Interviewer: The target is dihydrofolate reductase from the Terrabacteria group: MISLITALDPNFLIGNCNMLPWHYPQDLKFFKKMTNNKNVLMGYCTYKSLKKYYKNKNFLFQKTYVASFDQSLQLPDAIVINNLFNFLKNIQDEIIIIGGSQIYKQTLPYINILYVTHILTRFQGDSFFPFVNLKKYKIVSKKIYPELIFVEYHKIS

The starting minibinder is: MEEEFEELEELLEENKTEESEIFVRGVMQLLHVFVIGEALDAEIVRLVKALARAKNEREQDREFDKLLERMKKVAYRYYEEEEEQ

Predicted complex (target, then binder):
Amino acid sequence: MISLITALDPNFLIGNCNMLPWHYPQDLKFFKKMTNNKNVLMGYCTYKSLKKYYKNKNFLFQKTYVASFDQSLQLPDAIVINNLFNFLKNIQDEIIIIGGSQIYKQTLPYINILYVTHILTRFQGDSFFPFVNLKKYKIVSKKIYPELIFVEYHKIS
Amino acid sequence: MEEEFEELEELLEENKTEESEIFVRGVMQLLHVFVIGEALDAEIVRLVKALARAKNEREQDREFDKLLERMKKVAYRYYEEEEEQ
């Protein structure tokens, strides 16, 4: 089973200059809860941003996969994936896609469950979640807060 | 409720322009999220119609902001109700 977690504003913004343009502790808490001791996949840019946030301390993920075309890339705390589509076709374990924009775009056809945090305020930025027709997904759960709503979407198929 | 929701979607699509597409996509994703108890807040419905009829990008942007502010108020009301249970 392949799932995806993201937070986006009303115009699908997910980032600005490799950083989140907002600060919502509840969303960070949710992200940490969902990814703790889980297998995760991210792009190299997201990996760098996340290491900076963790102040270069170890992640609390079970297995960390980093997608990159750079075949020479080696990371001390992650398994580098050079052929993302082959990896996704063959993965047997649960995995959570955590970004960024290009990785979301490439993985979206394989996703069964979307964990989306809908931020209700517009921000400025340069990184966007790819187009997804959310009508092809059923809302199975939502948790409403004043400025954000956590929604679990399951693919209808 | 399904008829009202479909009417809003049709109105948004019929009036959609290249300039308004980002606002329309934003509204459509959020409308489904804001159906609570098989109901959509009446002021949200009114503001969606106002956005659909907006004549230019400046008016579209203004109406979208009004809609988002109303959505935050609705979310706050439901958050308070859940915390008091």

Designer: Every structure and binding outcome here comes from computation rather than experiment.

Interviewer: On binder helix 2, Ile22 touches target Asn11, and Gln29 touches target Phe12. Is I22R with Q29W predicted to strengthen or weaken binding?

Designer: Predicted to strengthen it, so this becomes the baseline. Trp29 nestles among target Leu8, Phe12, Val116, His118, Phe129, Val132 and Leu134 and hydrogen-bonds to Tyr153. Arg22 adds target Phe12, Phe128 and Phe131. A large ring filling a greasy pocket probably helps, though either substitution could contribute.

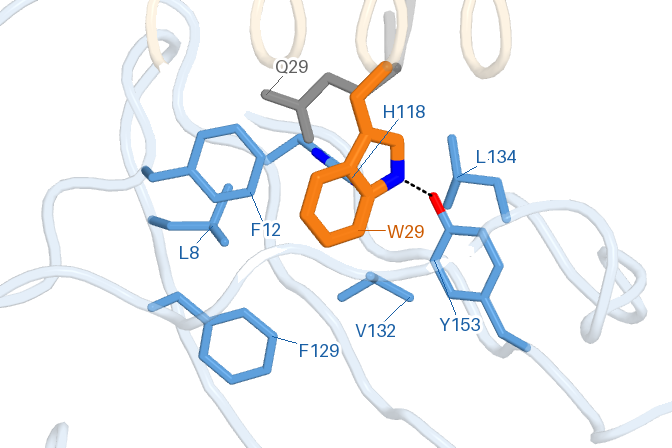
Q29W amid target Phe12, His118 and Tyr153, with the old side chain gray, the new orange and target residues blue. In every panel, a dashed line is a polar contact in that particular model; the description keeps to bonds found in a majority of the models.

Interviewer: Binder Phe34 rests on target Leu120 and Ile149. On helix 4, Ala75 grazes the target and Tyr78 meets its Ile144. Would F34Y, A75L and Y78K bind weaker than the baseline, or stronger?

Designer: Much weaker, the prediction says. Tyr34 loses both partners and Lys78 has no stable contact, while Leu75 reaches target Ile144 and Ile149. Leucine may crowd the patch that Phe34 occupied.

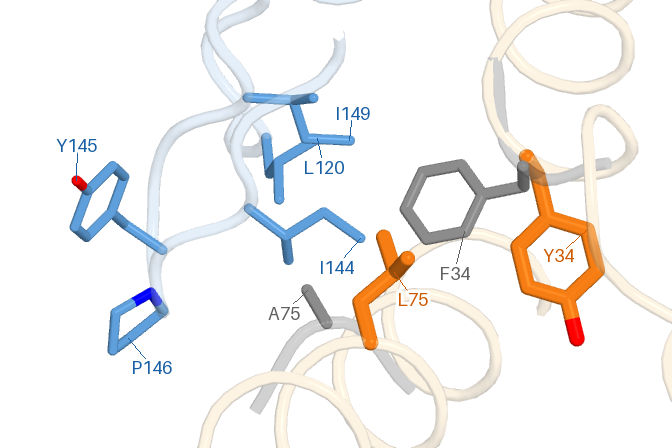
A75L and F34Y near target Leu120, Ile144 and Ile149.

Interviewer: Binder Val35, in a loop, makes a backbone hydrogen bond to target Lys142. Asp65 pairs with target Arg122, and Lys72 with target Glu147. So if I introduce V35E, D65Y and K72Q, does binding go down?

Designer: Yes, predicted binding drops. Glu35 keeps the backbone bond and Gln72 hydrogen-bonds to target Leu120 and Thr121, but both salt bridges disappear. The altered charges may be responsible, though no substitution is isolated.

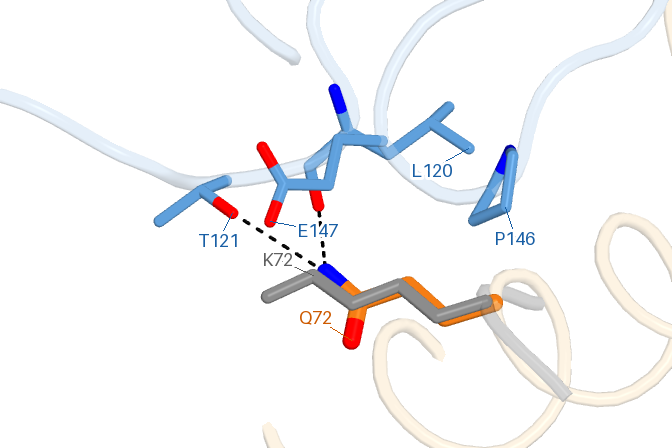
K72Q beside target Leu120, Thr121 and Glu147.

Interviewer: Binder His32 touches target Leu134, and Asp65 has its salt bridge. Is H32N with D65S an upgrade?

Designer: No, more of a predicted sidegrade, so the baseline stays. Asn32 only brushes target Ile139, and Ser65 hydrogen-bonds to target Arg122. Neither original side chain seems essential.

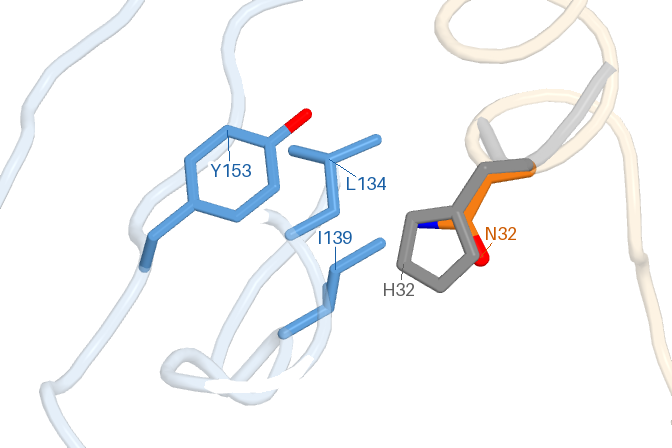
H32N near target Leu134, Ile139 and Tyr153.

Interviewer: Binder Trp29 fills its pocket, Asp61 pairs with target Arg122, and Leu68 touches target Pro10 and Arg122. Are W29F, D61S and L68V predicted to strengthen or weaken binding?

Designer: Predicted to weaken it. Phe29 loses target Val116, Phe129, Val132 and the Tyr153 hydrogen bond. Ser61 hydrogen-bonds to Arg122, and Val68 keeps only Pro10. The smaller side chains probably fit less snugly.

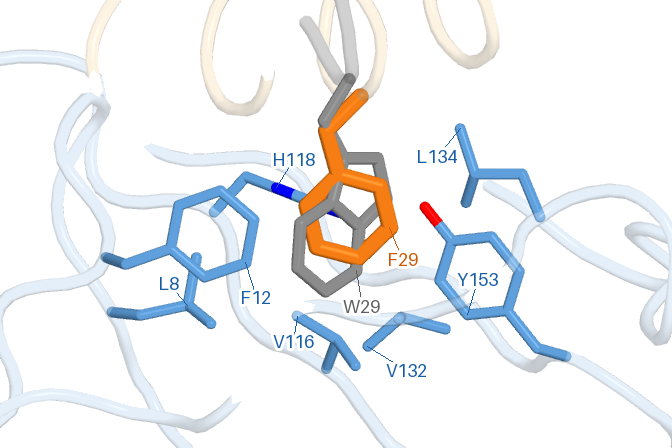
W29F among target Val116, Val132 and Tyr153.

Interviewer: Binder Phe23 skims target Asn11, while Phe34 spans target Leu120 and Ile149. Would F23A with F34Y bind weaker or stronger?

Designer: Weaker, most likely, going by the prediction. Ala23 makes a backbone hydrogen bond to Asn11, but Tyr34 holds only Ile149. A hydroxyl may suit that oily patch poorly, though removing the Phe23 ring could also cost something.

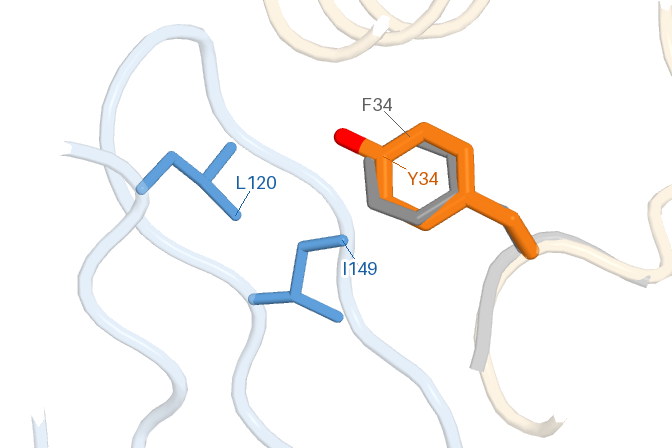
F34Y beside target Leu120 and Ile149.

Interviewer: Binder Leu30 lies against target Pro10, and Ala75 hardly reaches the target. If I introduce L30S and A75L, does binding go down?

Designer: Yes, predicted binding drops sharply. Ser30 nearly lets go of Pro10, while Leu75 meets target Leu120, Ile144 and Ile149. Lost hydrophobic packing, crowding at 75, or both could outweigh those added contacts.

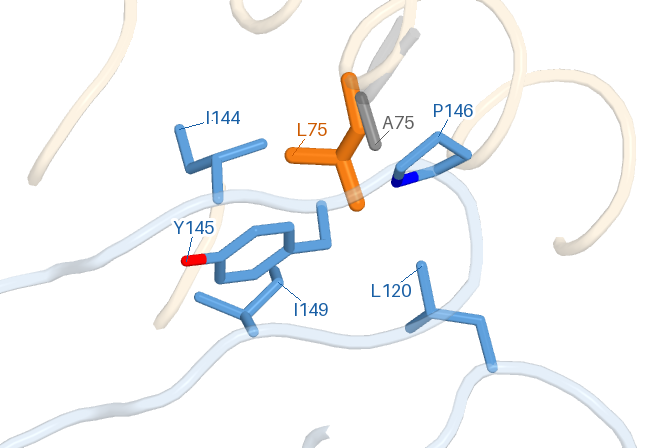
A75L among target Leu120, Ile144 and Ile149.

Interviewer: Binder Trp29 occupies the pocket, and Phe34 and Lys72 share target Leu120. Is W29L with F34L and K72L an upgrade?

Designer: No, a large predicted downgrade. Leu29 reaches less of the pocket, Leu34 loses Leu120, and Leu72 keeps it but makes no polar bonds. Being hydrophobic seems insufficient without the size and shape to match.

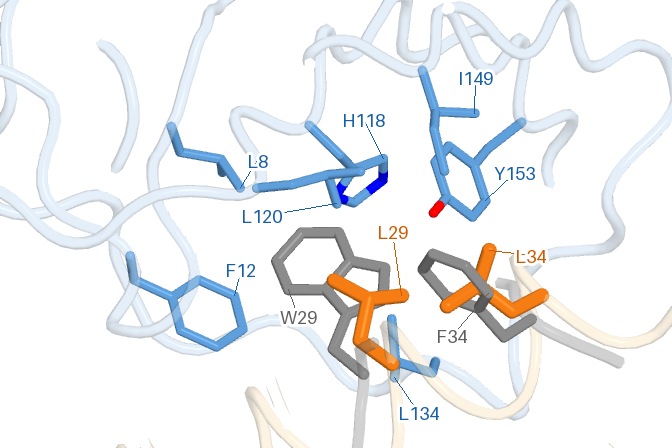
W29L and F34L with target Phe12, Leu120, Ile149 and Tyr153.

Interviewer: Binder Arg25 leans on target Phe12 and Phe131, and Asp65 pairs with target Arg122. Are R25A and D65I predicted to strengthen or weaken binding?

Designer: Neither; predicted binding stays about the same. Ala25 still touches both rings, while Ile65 scarcely reaches Arg122. That suggests neither charge is needed.

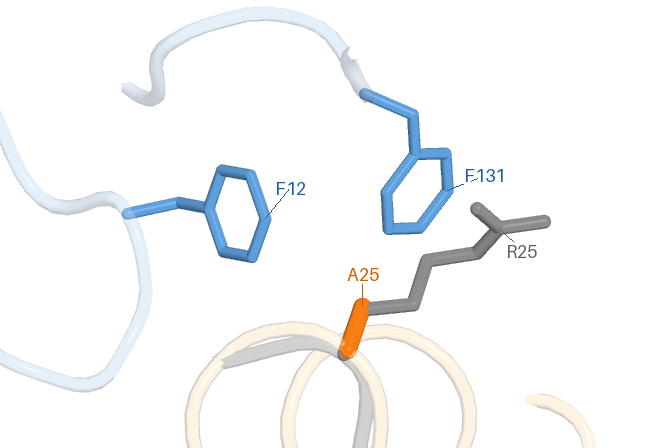
R25A beside target Phe12 and Phe131.

Interviewer: Binder Arg25 touches those rings, Phe34 its oily patch, and Lys72 target Leu120, Thr121 and Glu147. Would the R25Y, F34L, K72H mutant bind weaker or stronger?

Designer: Much weaker, as modelled. Tyr25 keeps both rings, but Leu34 holds only target Ile149, and His72 switches to the backbone of target Pro146. Releasing Leu120 from both positions may contribute.

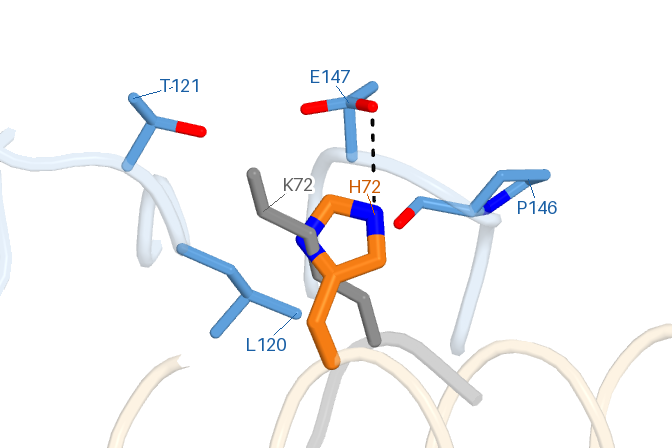
K72H near target Leu120, Thr121 and Pro146.

Interviewer: Binder Arg22 and Arg25 share target Phe12 and Phe131, and Lys72 pairs with target Glu147. If I introduce R22L, R25K and K72R, does binding go down?

Designer: No, it is predicted to hold steady, and the baseline is unchanged. Leu22 keeps only Phe12, and Lys25 both rings. Arg72 lacks the salt bridge but hydrogen-bonds to target Thr121 and the Leu120 backbone, so gains may offset losses.

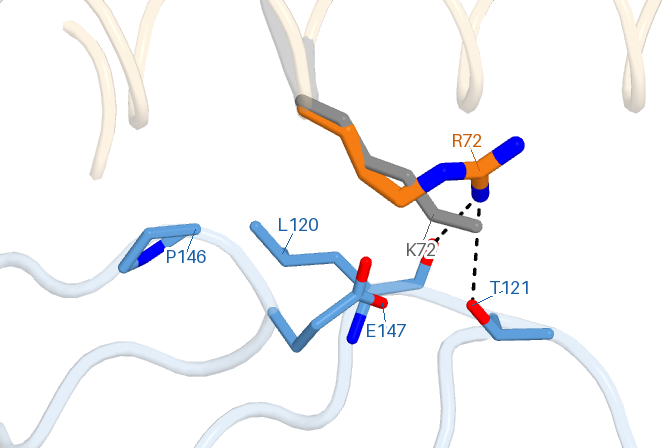
K72R beside target Leu120, Thr121 and Glu147.

Interviewer: With binder Arg25 on those same rings and Phe34 on target Leu120 and Ile149, is R25E with F34L an upgrade?

Designer: No, a predicted downgrade. Glu25 retains both rings, while Leu34 again loses Leu120. Leucine probably covers the patch less well, though the charge reversal could matter too.

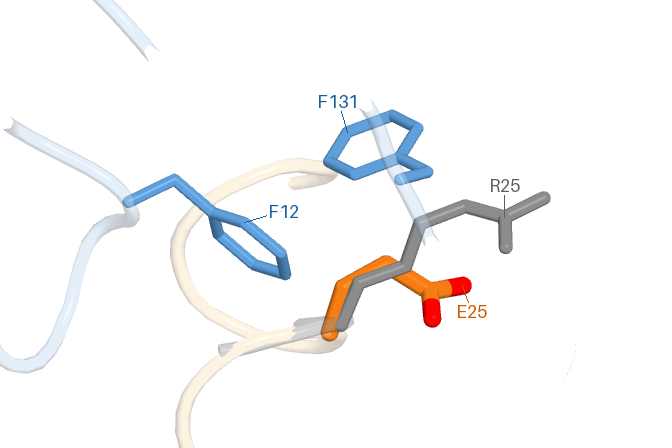
R25E beside target Phe12 and Phe131.

Interviewer: Binder Glu21 touches target Phe131, and Tyr76 rests on target Pro146, which Ala75 grazes. Are E21W, A75L and Y76L predicted to strengthen or weaken binding?

Designer: Predicted to weaken it greatly. Trp21 and Leu76 keep their partners, and Leu75 presses against target Leu120, Ile144, Pro146 and Ile149. Another steep fall with A75L suggests limited room there, although it never appears alone.

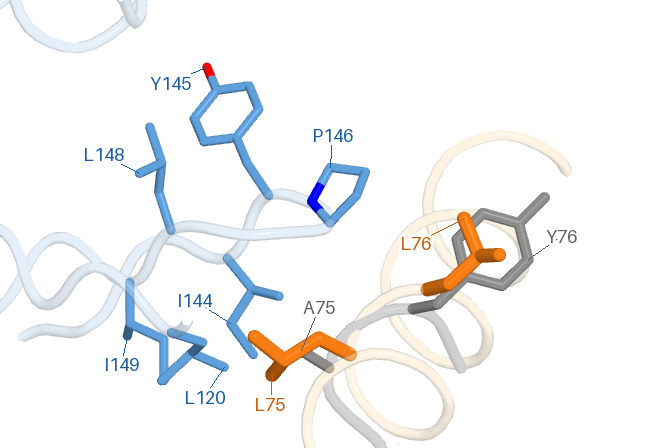
A75L and Y76L near target Ile144, Pro146 and Ile149.

Interviewer: Binder Lys72 contacts target Leu120, Thr121 and Glu147, and Tyr76 target Pro146. Would K72F with Y76W bind weaker or stronger?

Designer: Weaker is the expectation. Trp76 stays on Pro146, while Phe72 leaves Leu120 and Thr121 for Pro146 and Glu147. Its ring offers neither charge nor hydrogen bonds, which may suit these target loops poorly.

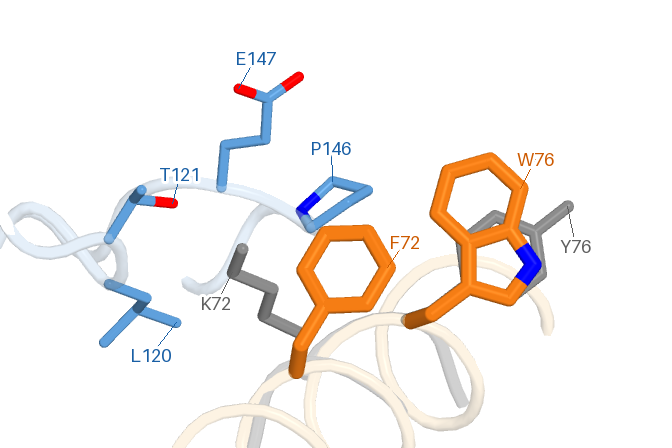
K72F and Y76W near target Thr121, Pro146 and Glu147.

Interviewer: Binder Val33 sits against target His118, Ile149 and Val151, and Ala75 makes only glancing contact. If I introduce V33E and A75F, does binding go down?

Designer: Yes, predicted binding drops steeply. The binder cannot be placed reliably, so its new contacts are unknown. A charge in a greasy site and extra bulk at 75 are both plausible causes.

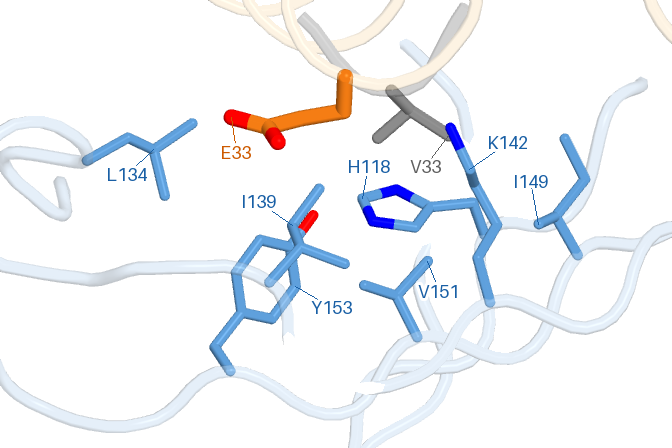
V33E with target His118, Ile149 and Val151.

Interviewer: Binder Arg22 touches target Asn11, Phe12, Phe128 and Phe131, Gly26 skims target Pro10 and Phe12, and Phe34 covers its patch. Is R22L with G26I and F34Y an upgrade?

Designer: No, a large predicted downgrade. Leu22 keeps only Phe131, though Tyr34 retains both partners here. Ile26 meets Phe12 as binder Arg25 loses it and Trp29 loses target Val116, so added bulk may push helix 2 out of position.

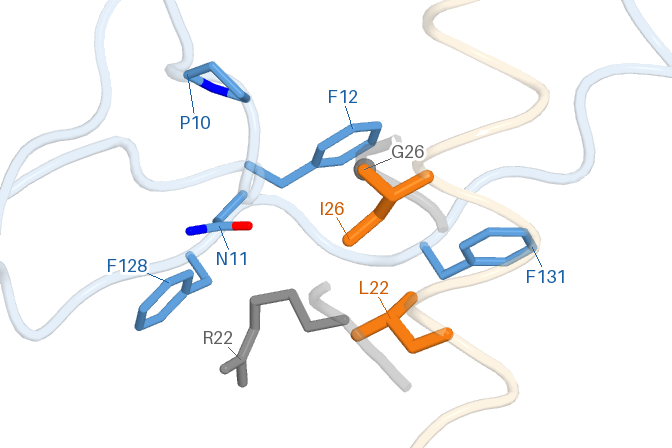
R22L and G26I near target Pro10, Phe12 and Phe131.

Interviewer: Binder Asn15, in a loop, has no lasting target contact. Glu21 touches target Phe131, and Lys72 bonds to target Thr121 and Glu147. Are N15T, E21Q and K72R predicted to strengthen or weaken binding?

Designer: Predicted to strengthen it, and all three enter the baseline. Thr15 stays unengaged, Gln21 keeps Phe131, and Arg72 lies against target Leu120 and hydrogen-bonds to its backbone. The contacts don't clearly explain the gain, and K72R also appears in an earlier neutral mutant.

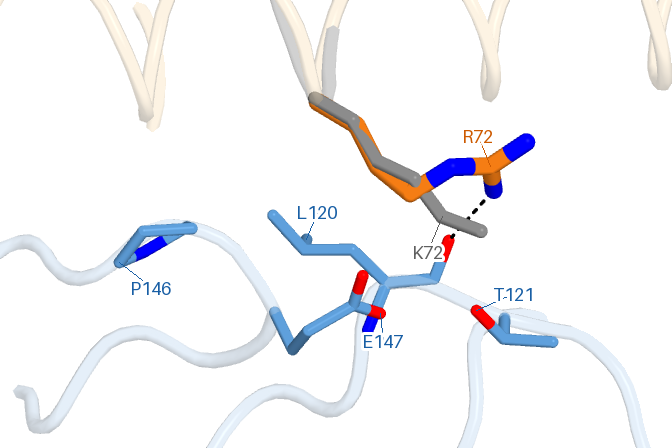
K72R with target Leu120, Thr121 and Glu147.

Interviewer: Binder Gly37, in a loop, and Arg70, on helix 4, lack stable target contacts, while Asp65 pairs with target Arg122. Would G37A, D65S and R70Q bind weaker than this baseline, or stronger?

Designer: Probably neither; they are predicted roughly equal, so the baseline stands. Ser65 hydrogen-bonds to Arg122, and Gln70 remains unengaged. Ala37 touches target Lys142, perhaps offsetting the backbone bonds to it that binder Val33 and Val35 lose.

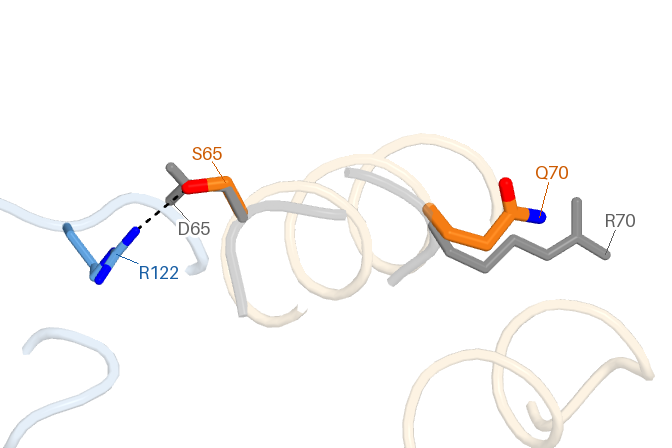
D65S and R70Q with target Arg122.

Interviewer: Which design comes out best?

Designer: The predictions favor the one carrying N15T, E21Q, I22R, Q29W and K72R: MEEEFEELEELLEETKTEESQRFVRGVMWLLHVFVIGEALDAEIVRLVKALARAKNEREQDREFDKLLERMRKVAYRYYEEEEEQ

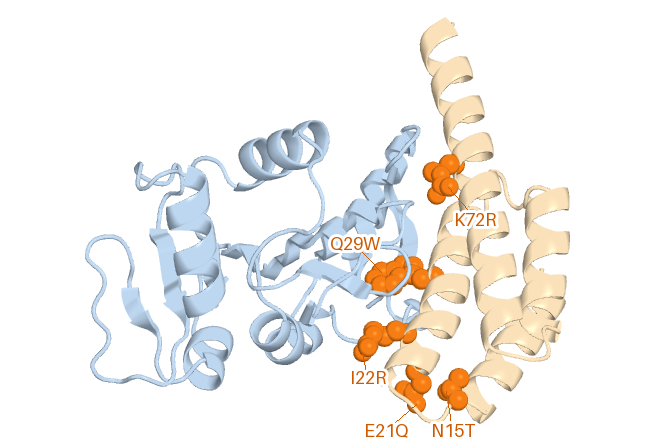
The final complex, with the target pale blue, the binder pale orange and side chains that differ from the start as orange spheres.

Interviewer: What does this target want from a binder?

Designer: On binder helix 2, the predictions favor tryptophan at 29 for the pocket around target Tyr153, hydrophobic Leu30 and Val33, and Phe34 across target Leu120 and Ile149. On helix 4, they favor a long, positively charged hydrogen-bond donor at 72, with Asp61 and Leu68 retained beside target Arg122. Binder positions 25, 32 and 65 appear more forgiving.

They disfavor shrinking binder Trp29, putting polar residues at 30 or 33, using tyrosine or leucine at 34, and adding bulk at 26 or 75, even when it adds contacts. Because every mutant combines substitutions, each preference remains an inference.